Scientist: A protein surface mixes greasy side chains, charges and exposed backbone, and a binder has to cover the first without stranding the polar groups away from water. How does that play out for an 82-residue minibinder against a bacterial DUF2442 domain-containing protein?

The target sequence is: MQRSNTPPPDVKAVRITEKRLTFDLEDGRTISVPLACYPTLMLATPRERAHFEICHSSVHWPKLDCDISSDGLLRGAPEARKYAEKAWRNRCHPAPRLIPEMAGKA

The starting binder is: PELFGFAALFPGGPEGARALVRFAERTVRSAEDYFQNPNPLGREEQRDFYREMLLELLDAIPAASSSEAAREVVERIRRLLQ

Modelled complex:
Amino acid sequence: MQRSNTPPPDVKAVRITEKRLTFDLEDGRTISVPLACYPTLMLATPRERAHFEICHSSVHWPKLDCDISSDGLLRGAPEARKYAEKAWRNRCHPAPRLIPEMAGKA
Amino acid sequence: PELFGFAALFPGGPEGARALVRFAERTVRSAEDYFQNPNPLGREEQRDFYREMLLELLDAIPAASSSEAAREVVERIRRLLQ
Repeated sequence: MQRSNTPPPDVKAVRITEKRLTFDLEDGRTISVPLACYPTLMLATPRERAHFEICHSSVHWPKLDCDISSDGLLRGAPEARKYAEKAWRNRCHPAPRLIPEMAGKA
Repeated sequence: PELFGFAALFPGGPEGARALVRFAERTVRSAEDYFQNPNPLGREEQRDFYREMLLELLDAIPAASSSEAAREVVERIRRLLQ
């Protein structure tokens, strides 16, 4: 619940490659973590990854419903397993999502 | 025990097997990069997350596919887990 009274550092910039997620922090640190620790981002397209919003110490990917905090990255915390499982389900096993009838099936 | 349930997440048949292998290839590429960098982030949780994921893939891939691509990615996983 409560942590220390030290606020997490604000995020200045985000960079994503096929292998790594990197935050540049306002306190001058740069932290780079393996992308596979965040399956939601790893399974996303480059366009989806690039569509994010920085809000203080958090980064939000609205298309992915994914939020990552600078505090979480600094602790080395990977994505929680239940969210990783959800991402795998959405990308690897199509759930009964809203597939329009006009999708043109073969 | 199944930590992530990969075997259940991919549909059966050749399409599901190819999707599983492709996912494994991306995971392995990221893991190889992680283990090749000196002084990883220093959090055992990231190392454990990779190990758990790689162990489950090692079990799931041969059950789903006998393709050359599947065998190659399995060998890469085994090297990482040594």

Colleague: Every structure here is computed, and every outcome is deduced from those models, with no measurement behind it. Each binder mutant is built on the best design so far, the incumbent, and compared with it.

Scientist: What does R26L do, in helix 1?

Colleague: It gives a predicted loss. Neither the start nor this mutant can be placed reliably on the target, so no contacts explain it. The start remains the incumbent.

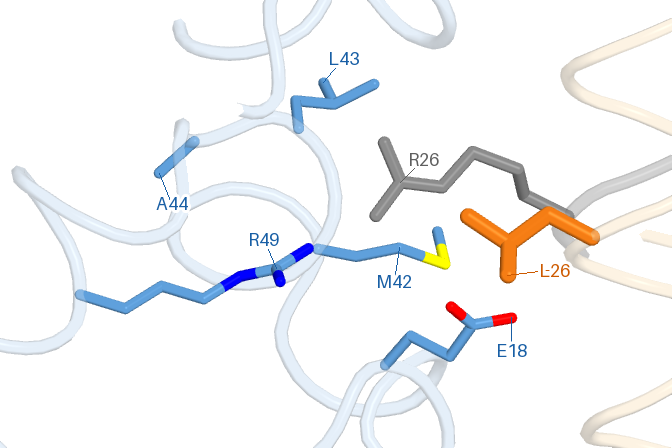
R26L near target E18, M42 and R49, with the old side chain gray, the new one orange and target residues blue. Here and below, any dashes link polar atoms that lie close in one sampled model; the discussion ignores those that don't recur across predictions.

Scientist: And Y50L, in helix 2?

Colleague: That comes out far ahead in the prediction and becomes the incumbent. With tyrosine the binder has no dependable placement; with leucine it settles, and L50 rests against target P34, A36 and C37. This small nonpolar patch probably suits a compact aliphatic side chain better than a broad ring bearing a hydroxyl.

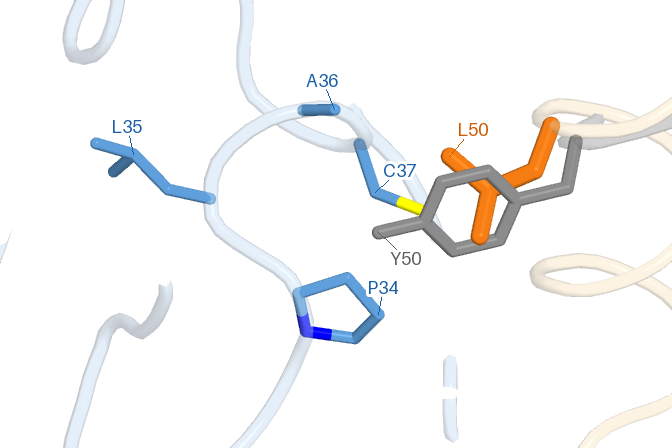
Y50L beside target P34, L35, A36 and C37.

Scientist: What about S30D in helix 1 together with F49T in helix 2?

Colleague: A large predicted loss. In the incumbent, S30 hydrogen-bonds to the backbone of target K19, L35 and A36, while F49 lies against target C37, P39 and P78. The mutant has no reliable placement. Aspartate may bury a charge against backbone, and threonine may leave the nonpolar patch uncovered, but their effects can't be separated.

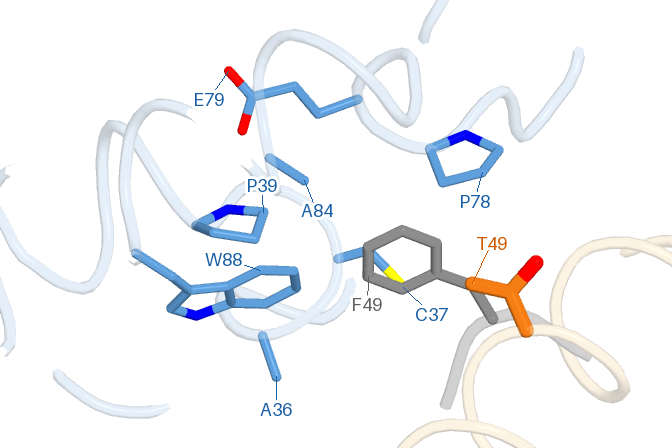
F49T, overlaid on the earlier design's pose, near target C37, P39 and P78.

Scientist: Suppose we combine R22A and S30E, both in helix 1?

Colleague: The mutant falls far behind in the prediction, and its position on the target becomes uncertain. Binder R22 has no lasting contact to lose, so suspicion falls on glutamate replacing the hydrogen-bonded serine. Still, R22A could affect the binder's own helix.

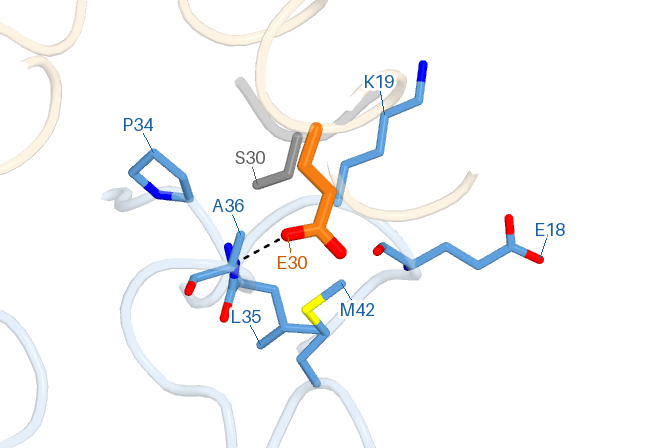
S30E near target K19, L35 and A36.

Scientist: How does S30T fare alone?

Colleague: It is a predicted loss. Threonine touches target P34, L35 and A36, but serine's backbone hydrogen bonds are gone. Both carry a hydroxyl, so the extra methyl group presumably keeps it from lining up with its partners.

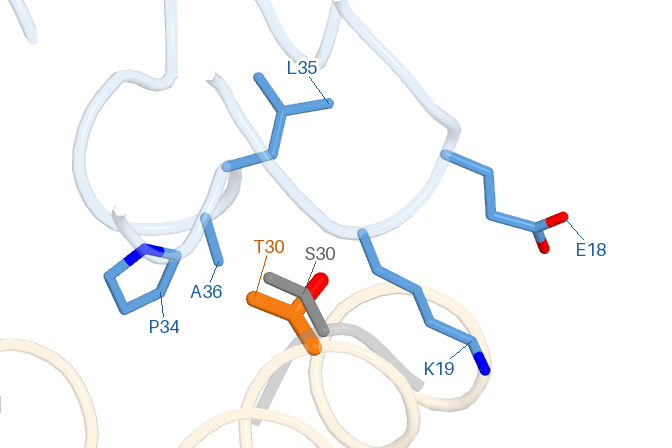
S30T beside target K19, P34, L35 and A36.

Scientist: What happens with E2P, in the N-terminal loop, plus R26L?

Colleague: The pair brings a predicted gain, and both are carried forward. E2 makes a backbone hydrogen bond to target R81, which P2 only grazes. R26 lies against target M42 and hydrogen-bonds to its backbone, but also sits near the positive target R49. L26 keeps the nonpolar contact and sheds both the hydrogen bond and the likely repulsion, while proline may stiffen the loop. Neither earns sole credit, since R26L alone loses on the starting binder, before Y50L.

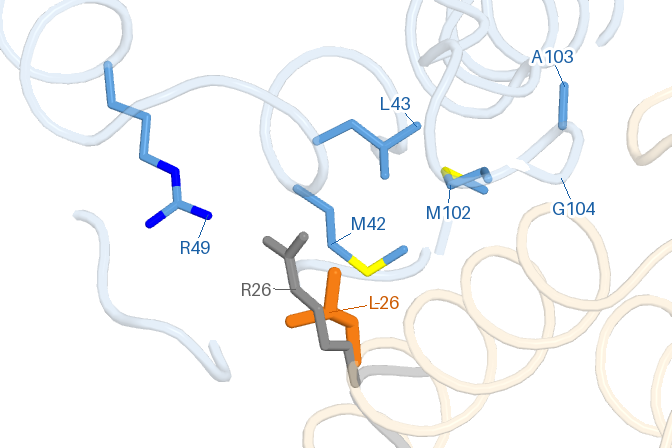
R26L near target M42, L43 and R49.

Scientist: And N37P, in the loop after helix 1, with M53Q in helix 2?

Colleague: They come out behind in the prediction. N37 brushes target R20, whereas P37 holds no steady contact. Q53 keeps methionine's contact with target W88 and adds a hydrogen bond to the backbone of target A36. However, the binder shifts, parting L26 from target M42 and D33 from target K19. The new bond apparently doesn't cover that cost, and either mutation could be responsible.

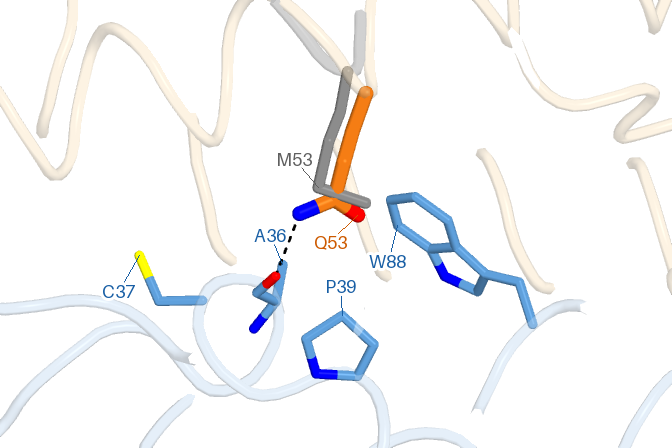
M53Q near target A36, C37, P39 and W88.

Scientist: What of F23S in helix 1 and Q46V in helix 2?

Colleague: The prediction is essentially level, so the incumbent stays. F23 spans target M42, L43, W88 and C92, of which serine reaches only W88. V46 keeps glutamine's contacts with target C37 and G76 and trades V33 for P34. Elsewhere, binder T27, M53 and L57 pick up target M42, A36 and W88 respectively, which may offset the missing ring.

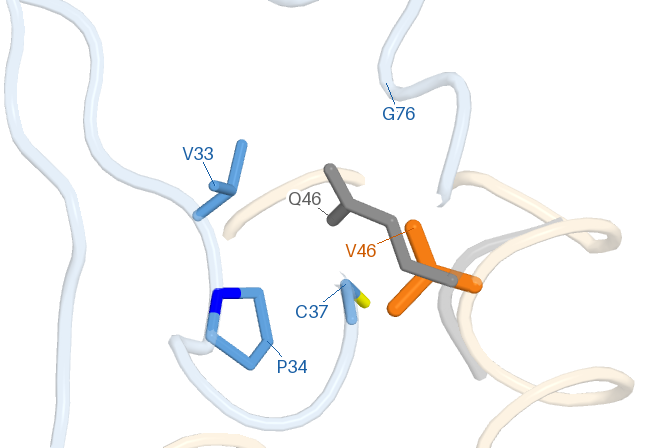
Q46V beside target V33, P34, C37 and G76.

Scientist: How about S30W?

Colleague: The predicted loss is large. Serine's bonds to the target backbone give way to a model with no trustworthy placement. An indole is probably much too bulky for a spot where the helix approaches so closely.

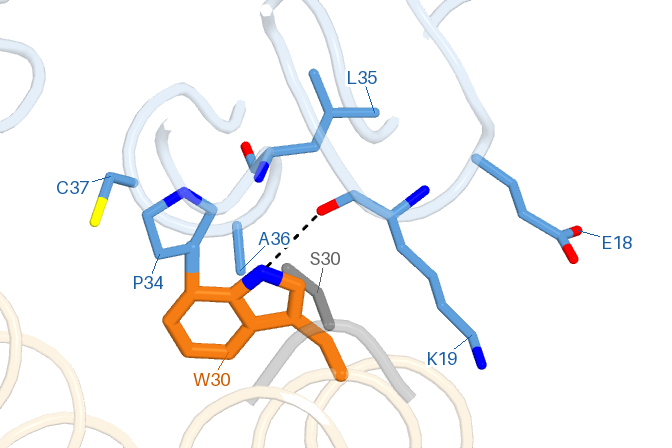
S30W near target K19, L35 and A36.

Scientist: What does Y34I do, late in helix 1?

Colleague: It trails the incumbent in the prediction. Both side chains touch target P34, but the mutant loses the packing of L26 with target M42 and of D33 with target K19. Beta-branched isoleucine may seat the helix differently, so keeping a local contact needn't preserve the others.

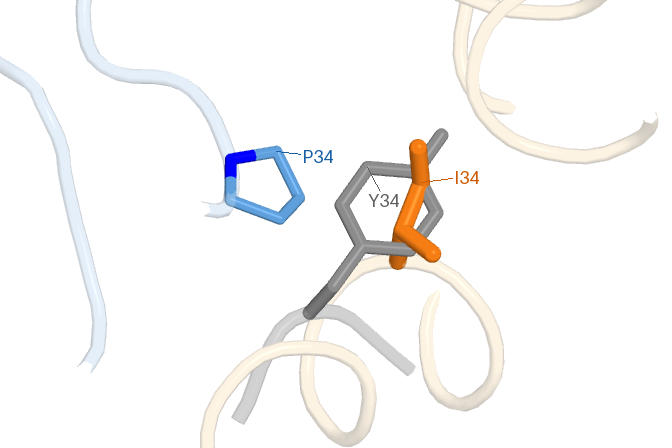
Y34I beside target P34.

Scientist: And L50F?

Colleague: That lands far behind in the prediction. Phenylalanine meets the same target P34, A36 and C37 as leucine, while binder S30 stops nestling against target K19. The contacts hardly explain so large a drop. Given the result with tyrosine here, I infer that an aromatic ring fits poorly and may prop the surfaces apart.

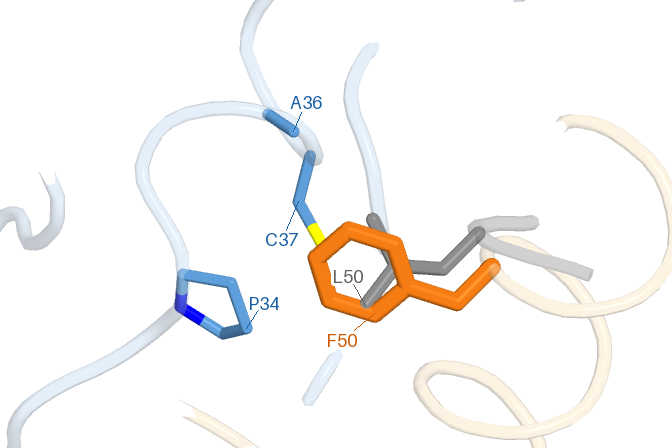
L50F beside target P34, A36 and C37.

Scientist: What about L9F, in the N-terminal loop?

Colleague: It comes out ahead in the prediction and is the new incumbent. L9 leans on target W88 and R89; F9 stays against R89 and uses its own backbone to hydrogen-bond to W88. Binder P2 also gains a backbone hydrogen bond to target R81, F4 reaches target E85, and A19 meets target W88. The ring seems to help by settling the surrounding loop.

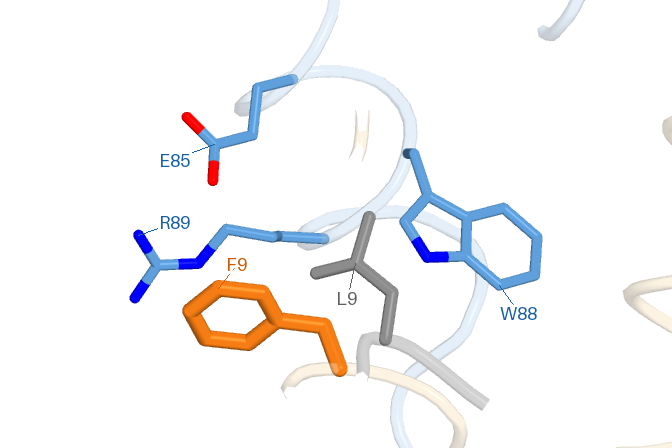
L9F near target E85, W88 and R89.

Scientist: How does G42F fare, in the loop leading into helix 2?

Colleague: It is roughly a predicted tie, and glycine stays. G42 has no persistent contact, and phenylalanine only skims target R20, S32, V33 and P34. Such a glancing approach probably buries too little surface to matter.

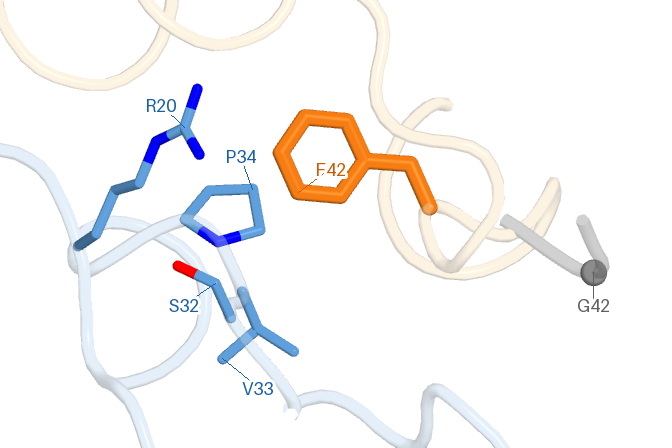
G42F near target R20, S32, V33 and P34, with the old binder overlaid on the new pose.

Scientist: And L50R?

Colleague: A large predicted loss. Leucine's fit against target P34, A36 and C37 is replaced by no reliable placement at all. Arginine is long and charged, and this nonpolar patch likely offers nothing to repay stripping away its water.

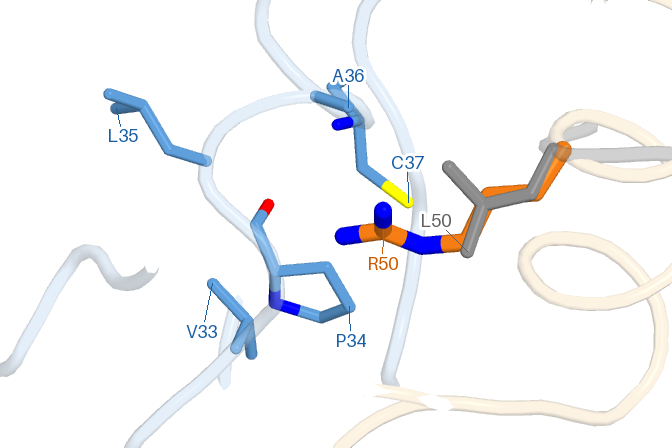
L50R, overlaid on the earlier design's pose, near target P34, A36 and C37.

Scientist: What happens with D33E, in helix 1?

Colleague: It comes out behind in the prediction. Both acids form a salt bridge with target R20, but aspartate rests against target K19, whereas glutamate rests against R20 itself. With the charge unchanged, the extra methylene is the likely cost, moving the contact and adding flexibility that binding must restrain.

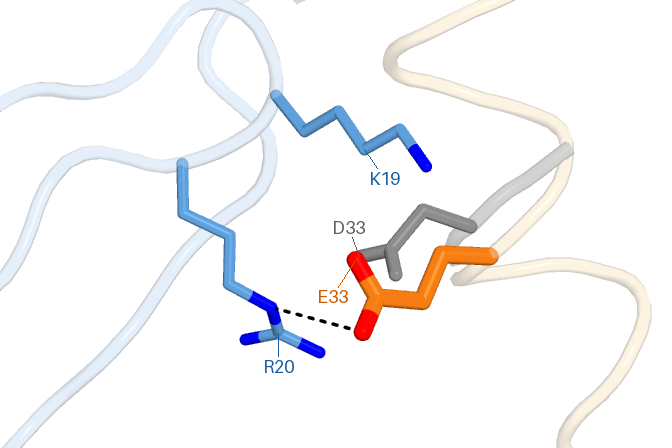
D33E beside target K19 and R20.

Scientist: And S30M?

Colleague: The prediction puts it far behind. Methionine touches target K19, L35, A36 and M42, but loses serine's hydrogen bonds. Elsewhere, F9 gains packing with target W88, F10 meets target C92, and the D33 backbone bonds to target R20. Meanwhile P1 and P2 lose their backbone bonds to target R81, and F4 leaves target P39. Added nonpolar contact seems a poor substitute for well-aligned hydrogen bonds.

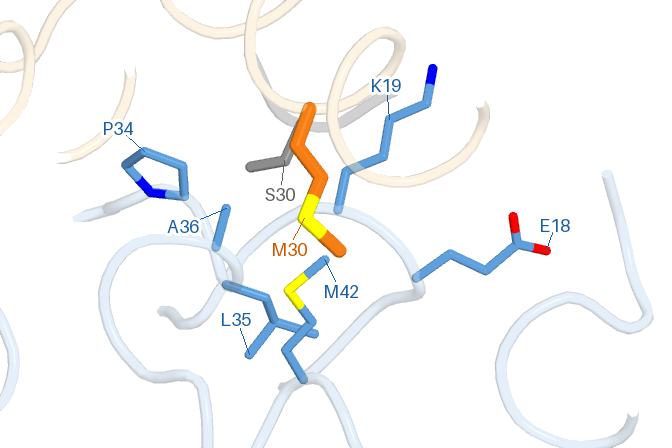
S30M near target K19, L35, A36 and M42.

Scientist: Which design is best overall?

Colleague: The one carrying Y50L, E2P, R26L and L9F. It comes out far ahead of the start in the prediction, with a confidently modelled interface.

Its sequence is: PPLFGFAAFFPGGPEGARALVRFAELTVRSAEDYFQNPNPLGREEQRDFLREMLLELLDAIPAASSSEAAREVVERIRRLLQ

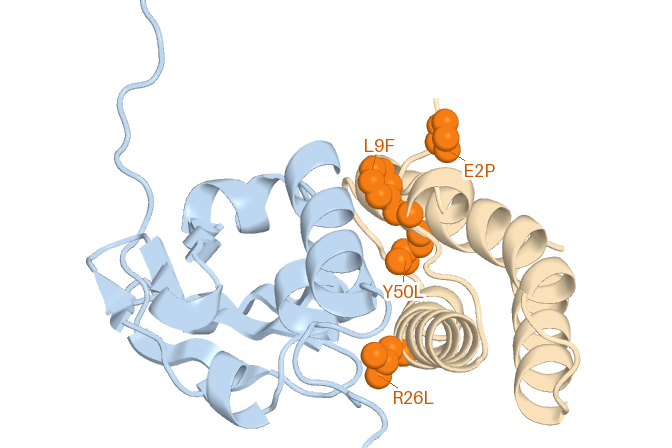
The whole final complex, with the target pale blue, the binder pale orange and side chains that differ from the start as orange spheres.

Scientist: So what does this target want from a binder?

Colleague: The predictions favor a close fit around target P34 to C37. That means leucine at binder position 50 for the nonpolar patch, and serine at 30 to hydrogen-bond with the target backbone. Nearby, they prefer aspartate to glutamate at binder 33, facing target R20, and tyrosine to isoleucine at binder 34.

They also favor phenylalanine at binder 9, in a loop that lies along target R81, W88 and R89. Binder L26 against target M42, P2 by target R81 and F49 against target P39 and P78 belong to the preferred interface, though their separate contributions are unresolved. Binder position 42, and 23 and 46 changed together, appear more forgiving.

The things to avoid are aromatic rings or arginine at binder 50, and larger or branched side chains at 30, probably including acidic ones. At those two positions, the predictions reward the size and chemistry that fit over added bulk.